Interviewer: Which surface of the target does the binder cover?

Designer: The target is an acyl-CoA thioesterase from Eubacteriales. The site spans its opening strand, a helix with the loop that follows, and a helix near the C-terminus. All structures and binding outcomes here are computational estimates, and none has been measured.

Interviewer: The target sequence is: MLFETKIKVRYQETDQMGIAHHSVYPIWYEEARTNFIKFCLNISYSEIEKIGILFPLSKLNCKYIKPALYEDILTIHTFLKNISPVKLEFEYKIYKNNELINTGYTEHPFVNKDFKLINLKKQNLELYNIINSAYKN

The starting nanobody, numbered sequentially along its chain, is: QVKLQESGGGLVQPGESLTLSCAVSVRDFSRYIMGWYRQAPGKQREMVASIADNGATMYLDSVKGRFTVSRDNTKNTVKLQMNSLKPEDTAIYYCNADIRRNLKKIDYWGQGTQVTVSS

Modelled complex:
């Protein structure tokens, strides 16, 4: 299955030349990732946090292939690259007019509210199985 | 209590278009992930398209670029625009409403509408 999120490049995201700042791409990844997780789990980040589980960003890679301009409509393809009992890994591909302009990767360890690493499979097997099932589909 | 009613199916020629519609009777409609599934004779039911409350979508690879799912949260409706139909798209199409509460999945299904693309 192909998961897509669409965004429109906003004025405040661009420099004086109308080119999107390199720093906005992780924000776009976050929007796409949030939508992916809501879709896969059918619950919000806030509902996950109420059960005591967080998955903060620990690693980010971003490759800039072509610029994005003010008012461009971008399509972000989001992939759950991997799940283990201790982390999630995501990949992102950003397209403008079916042309690849950016790729990204994020890594997210599972932690409790004290930011201590947890094994999700041990801490909440039901949630782990939900995510793992969405990964294999 | 929760009712899903599909409409818009029919017999069409290859290359033609159809629009499926699903009317959903439920309070908090915007909290459901809505989907279209299909089942051809002798095959398992498969997801064709899904749409979340904020408009994020997912598509089966074989329908990408030909099918478009949309929803209207004010009218409690979901639509599937099917363009460039092929004989392999022949199936019963089901509307699905999916929500998860306390990590438990709750699904509601329509009765289905037949789409037949002649060969």

Does asparagine 102 to isoleucine, in the binder's CDR3, make it hold more firmly?

Designer: No, less firmly, by prediction. Neither it nor the starting design settles into a reliable pose, so contacts cannot say why.

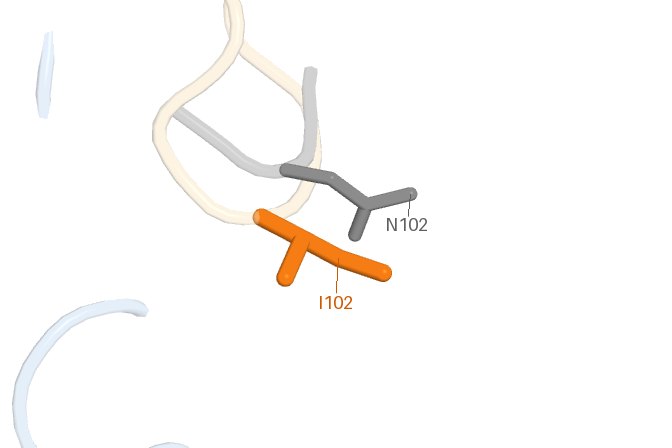
Asparagine 102 to isoleucine, with the old side chain gray and the new orange; target residues, blue in these close-ups, are too distant to draw here. Dashes in these pictures mark polar contacts in a single prediction; the text counts only contacts that most of the models share.

Interviewer: How does leucine 103 to serine, next door, compare with the incumbent?

Designer: It probably underperforms. A hydrophobic side chain becomes small and polar, but the placement remains uncertain.

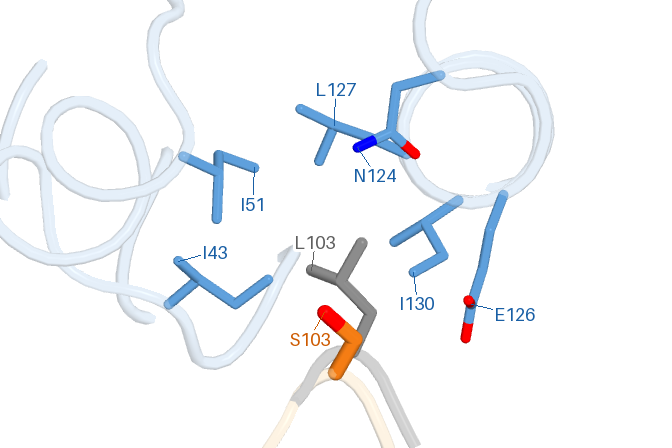
Leucine 103 to serine, with target Glu126, Leu127 and Ile130.

Interviewer: Is arginine 100 to histidine, also in CDR3, a stronger or weaker candidate?

Designer: Weaker, the prediction suggests. Histidine is shorter and mostly uncharged, though no dependable pose links that to a contact.

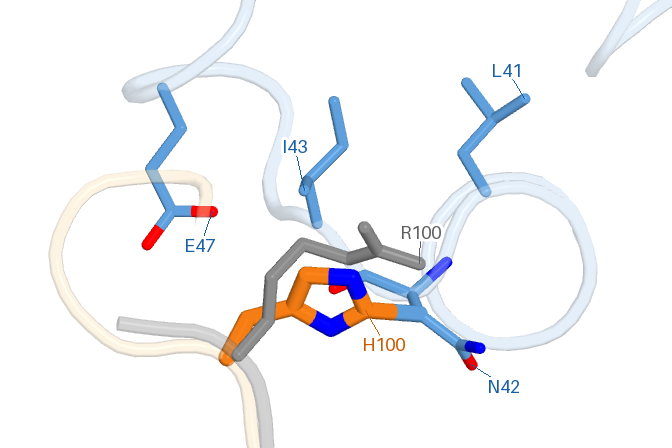
Arginine 100 to histidine, the old binder overlaid on the new pose, with target Leu41, Asn42, Ile43 and Glu47.

Interviewer: Does tyrosine 59 to phenylalanine, in CDR2, tighten binding?

Designer: No, predicted binding is about as firm. Removing the hydroxyl leaves the pose unresolved, and the incumbent stays.

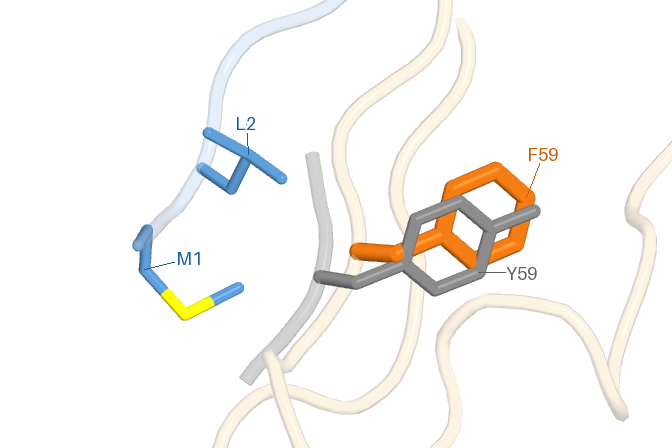
Tyrosine 59 to phenylalanine, with target Met1 and Leu2.

Interviewer: How do you rate leucine 103 to tyrosine?

Designer: It likely trails the incumbent. The side chain is now bulky and aromatic, with no trustworthy contacts to interpret.

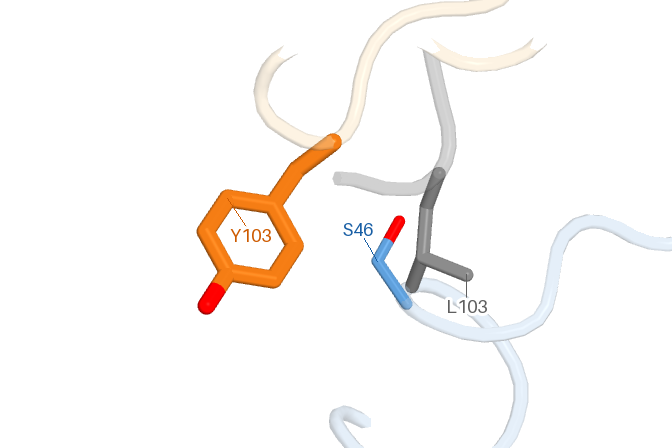
Leucine 103 to tyrosine, the old binder overlaid on the new pose, with target Ser46.

Interviewer: Stronger or weaker with arginine 31 to aspartate, in CDR1?

Designer: Neither; it is modelled as equivalent and is not kept. With both poses uncertain, this charge reversal teaches little.

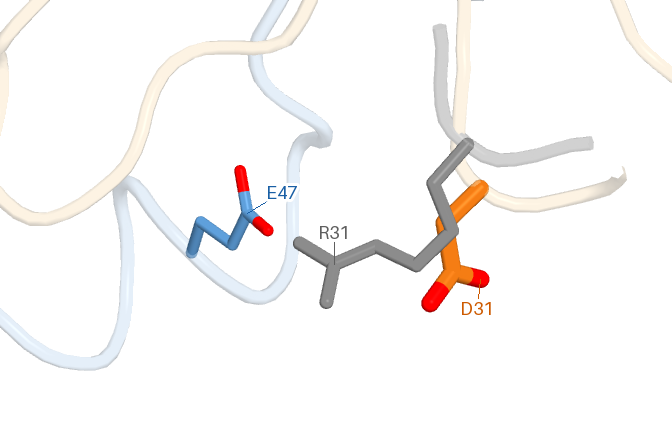
Arginine 31 to aspartate, with target Glu47.

Interviewer: Is the target held more firmly with leucine 103 to arginine?

Designer: No, less firmly in the prediction, again without a clear pose. Small, aromatic and charged replacements all trail leucine, perhaps because the position suits an aliphatic side chain.

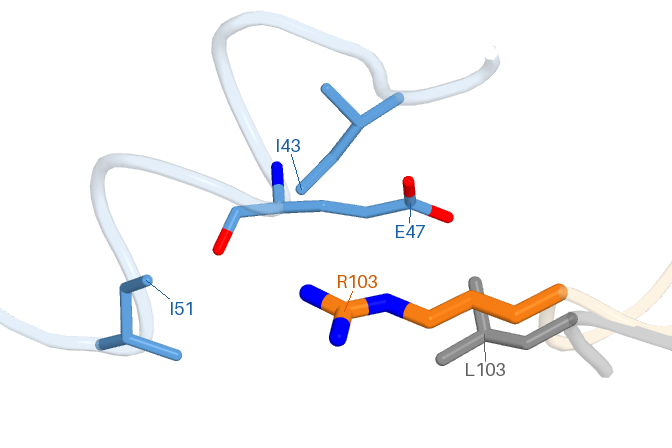
Leucine 103 to arginine, the old binder overlaid on the new pose, with target Ile43, Glu47 and Ile51.

Interviewer: What does arginine 100 to glycine do?

Designer: It probably falls below the incumbent. The side chain is gone and the loop may be floppier, but the pose is too doubtful to tell.

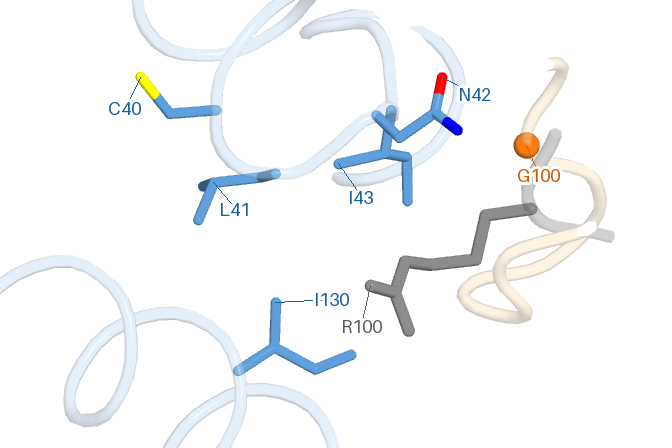
Arginine 100 to glycine, with target Cys40 through Ile43 and Ile130.

Interviewer: Would arginine 100 to leucine be stronger or weaker?

Designer: Weaker, as computed, and still not reliably placed. Hydrophobic bulk alone apparently cannot replace arginine's reach and hydrogen bond donors.

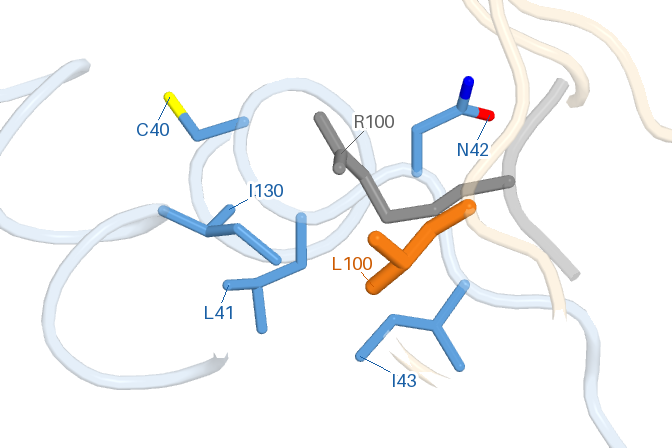
Arginine 100 to leucine, with target Cys40 through Ile43 and Ile130.

Interviewer: Does threonine 57 to serine, in CDR2, firm up the hold?

Designer: Yes, it is predicted to, and it becomes the incumbent. A credible pose appears, with Ser57 just brushing target Phe3, Glu4 and Phe39. Losing a methyl group may let CDR2 settle, though such faint contacts hardly explain the gain.

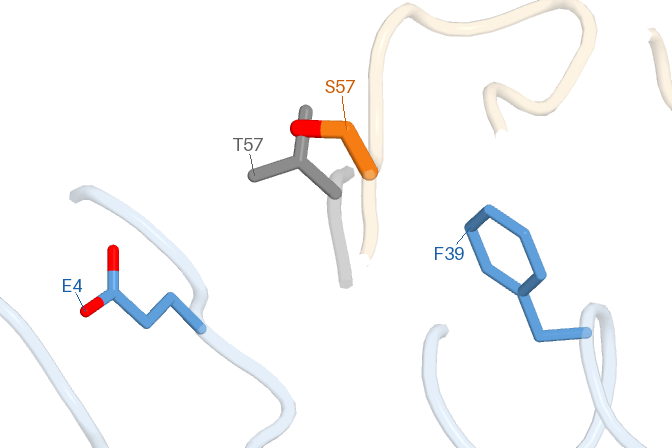
Threonine 57 to serine, with target Glu4 and Phe39.

Interviewer: How does aspartate 98 to tryptophan, in CDR3, affect that design?

Designer: It probably outperforms it by a wide margin, and is carried forward. Asp98 makes only a backbone hydrogen bond to target Asn42. Trp98 keeps that bond and packs against target Phe39, Leu41 and Asn42, so I infer that a broad ring suits this largely hydrophobic patch better than a carboxylate.

Elsewhere, binder Arg31 gains a backbone hydrogen bond to target Asn42 and contact with Ser44, and binder Ala52 meets target Lys38. Binder Arg100 loses its packing against Asn42.

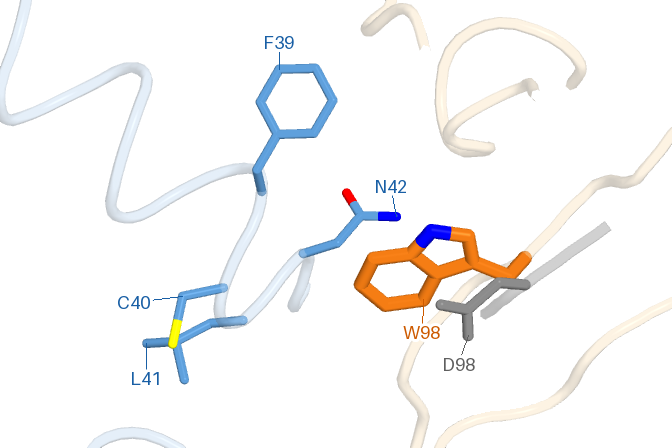
Aspartate 98 to tryptophan, with target Phe39 through Asn42.

Interviewer: Is serine 50 to tyrosine, in CDR2, a stronger or weaker candidate?

Designer: Weaker, by prediction. Ser50 only grazes target Phe39, whereas Tyr50 packs against it. The added contact does not explain the decline, though the ring may crowd its neighbors.

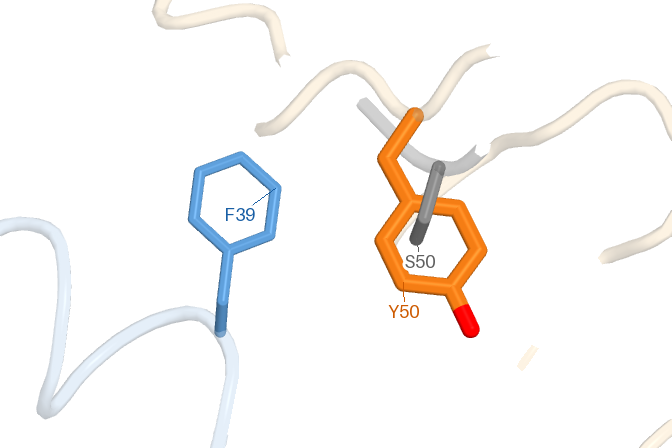
Serine 50 to tyrosine, with target Phe39.

Interviewer: Does leucine 103 to phenylalanine bind more firmly?

Designer: No, the expected hold is looser. Leu103 rests on target Glu126, Leu127 and Ile130. Phe103 keeps Glu126 and Ile130 but trades Leu127 for Ile51. Leucine's branched shape may fit this helix best, consistent with the other replacements here.

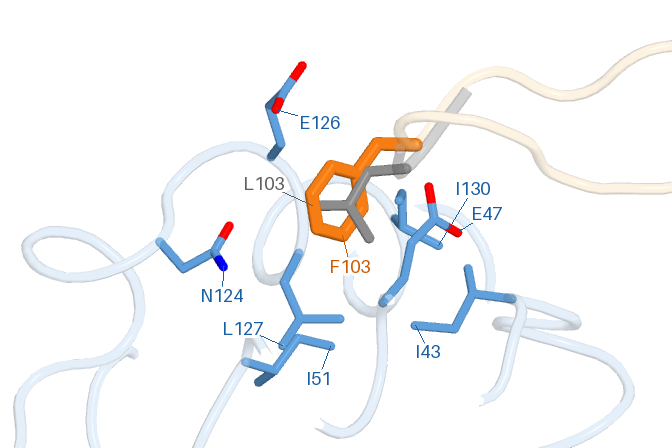
Leucine 103 to phenylalanine, with target Ile51, Glu126, Leu127 and Ile130.

Interviewer: Where does alanine 52 to isoleucine, in CDR2, stand?

Designer: It probably beats the incumbent, and takes its place. Ala52 touches target Lys38 and Phe39, and Ile52 extends that packing to Asn35. Binder Ser57 and Tyr59 also gain backbone-to-backbone hydrogen bonds with target Glu4 and Leu2, respectively, while binder Leu60 meets target Met1. Filling space against the helix plausibly seats CDR2 alongside the target's opening strand.

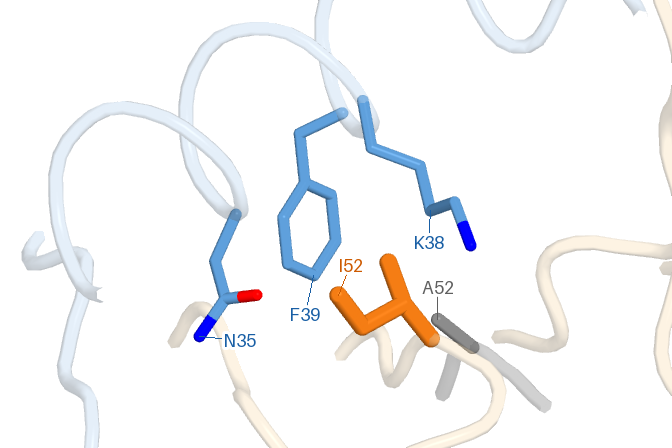
Alanine 52 to isoleucine, with target Asn35, Lys38 and Phe39.

Interviewer: Stronger or weaker with serine 57 to threonine, the original residue?

Designer: Weaker, the modelling indicates, so serine stays. Both make the same backbone hydrogen bond with target Glu4, leaving the difference unexplained by contacts. Still, serine leads in both backgrounds, hinting that the methyl group fits poorly.

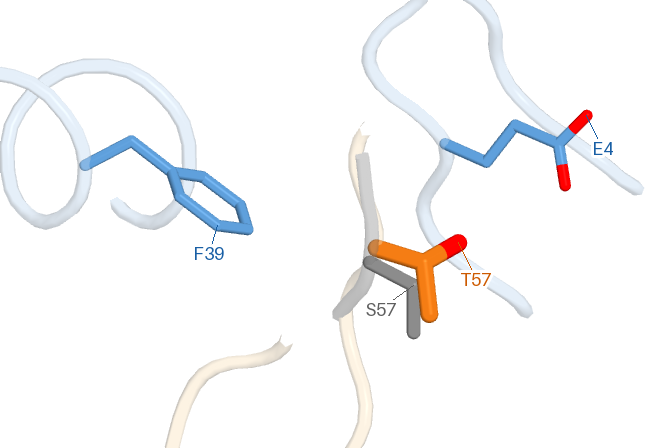
Serine 57 to threonine, with target Glu4 and Phe39.

Interviewer: Does arginine 100 to tyrosine strengthen the grip?

Designer: No, the predicted grip is far weaker. Arg100 hydrogen bonds to the backbone of target Cys40 and Leu41, pairs backbones with Asn42, and packs against Leu41, Ile43 and Ile130. Tyr100 only packs, against Leu41, Asn42 and Ile130. Binder Arg31 also loses a hydrogen bond to Asn42, and Trp98 loses its packing on Phe39 and Leu41.

Arginine probably anchors CDR3 by donating hydrogen bonds to carbonyls at the helix's end, which would also account for histidine, glycine and leucine falling short.

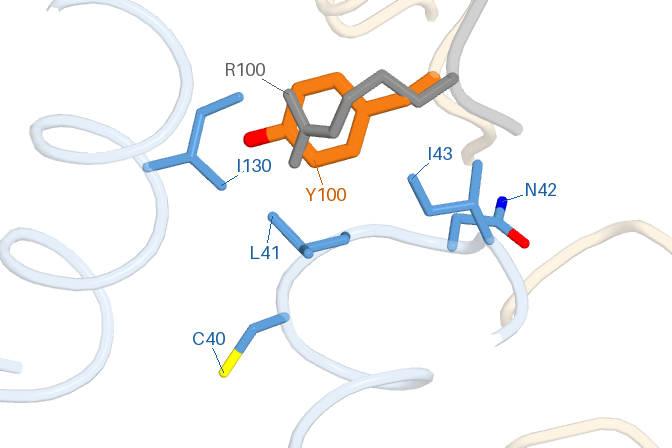
Arginine 100 to tyrosine, with target Cys40 through Ile43 and Ile130.

Interviewer: Which design is best overall?

Designer: The one combining threonine 57 to serine, aspartate 98 to tryptophan and alanine 52 to isoleucine. It has a confidently modelled interface and is predicted to bind far better than the start.

Its sequence is: QVKLQESGGGLVQPGESLTLSCAVSVRDFSRYIMGWYRQAPGKQREMVASIIDNGASMYLDSVKGRFTVSRDNTKNTVKLQMNSLKPEDTAIYYCNAWIRRNLKKIDYWGQGTQVTVSS

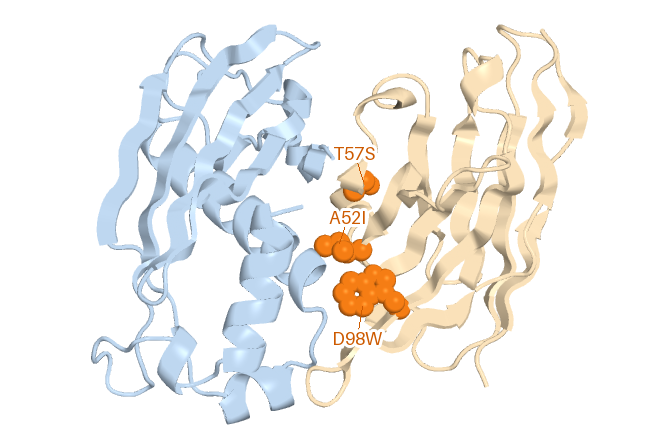
The whole final complex, with the target pale blue, the binder pale orange and the substituted side chains as orange spheres.

Interviewer: What does this target want from a binder?

Designer: The predictions favor hydrophobic cover around target Phe39, from tryptophan at binder position 98 and isoleucine at 52. They favor arginine at 100 for the backbone of target Cys40 through Asn42, and leucine at 103 against target Glu126 and Ile130.

Along the target's opening strand, they favor backbone pairing through binder Ser57 and Tyr59. Binder Asp53 and Lys64 add salt bridges to target Lys38 and Glu4, respectively, though no variant tests them.

They disfavor replacing binder Arg100 or Leu103, tyrosine at 50, threonine at 57 and, on less certain structural grounds, isoleucine at 102. Extra bulk appears useful only where it fits and preserves the hydrogen bonds around it.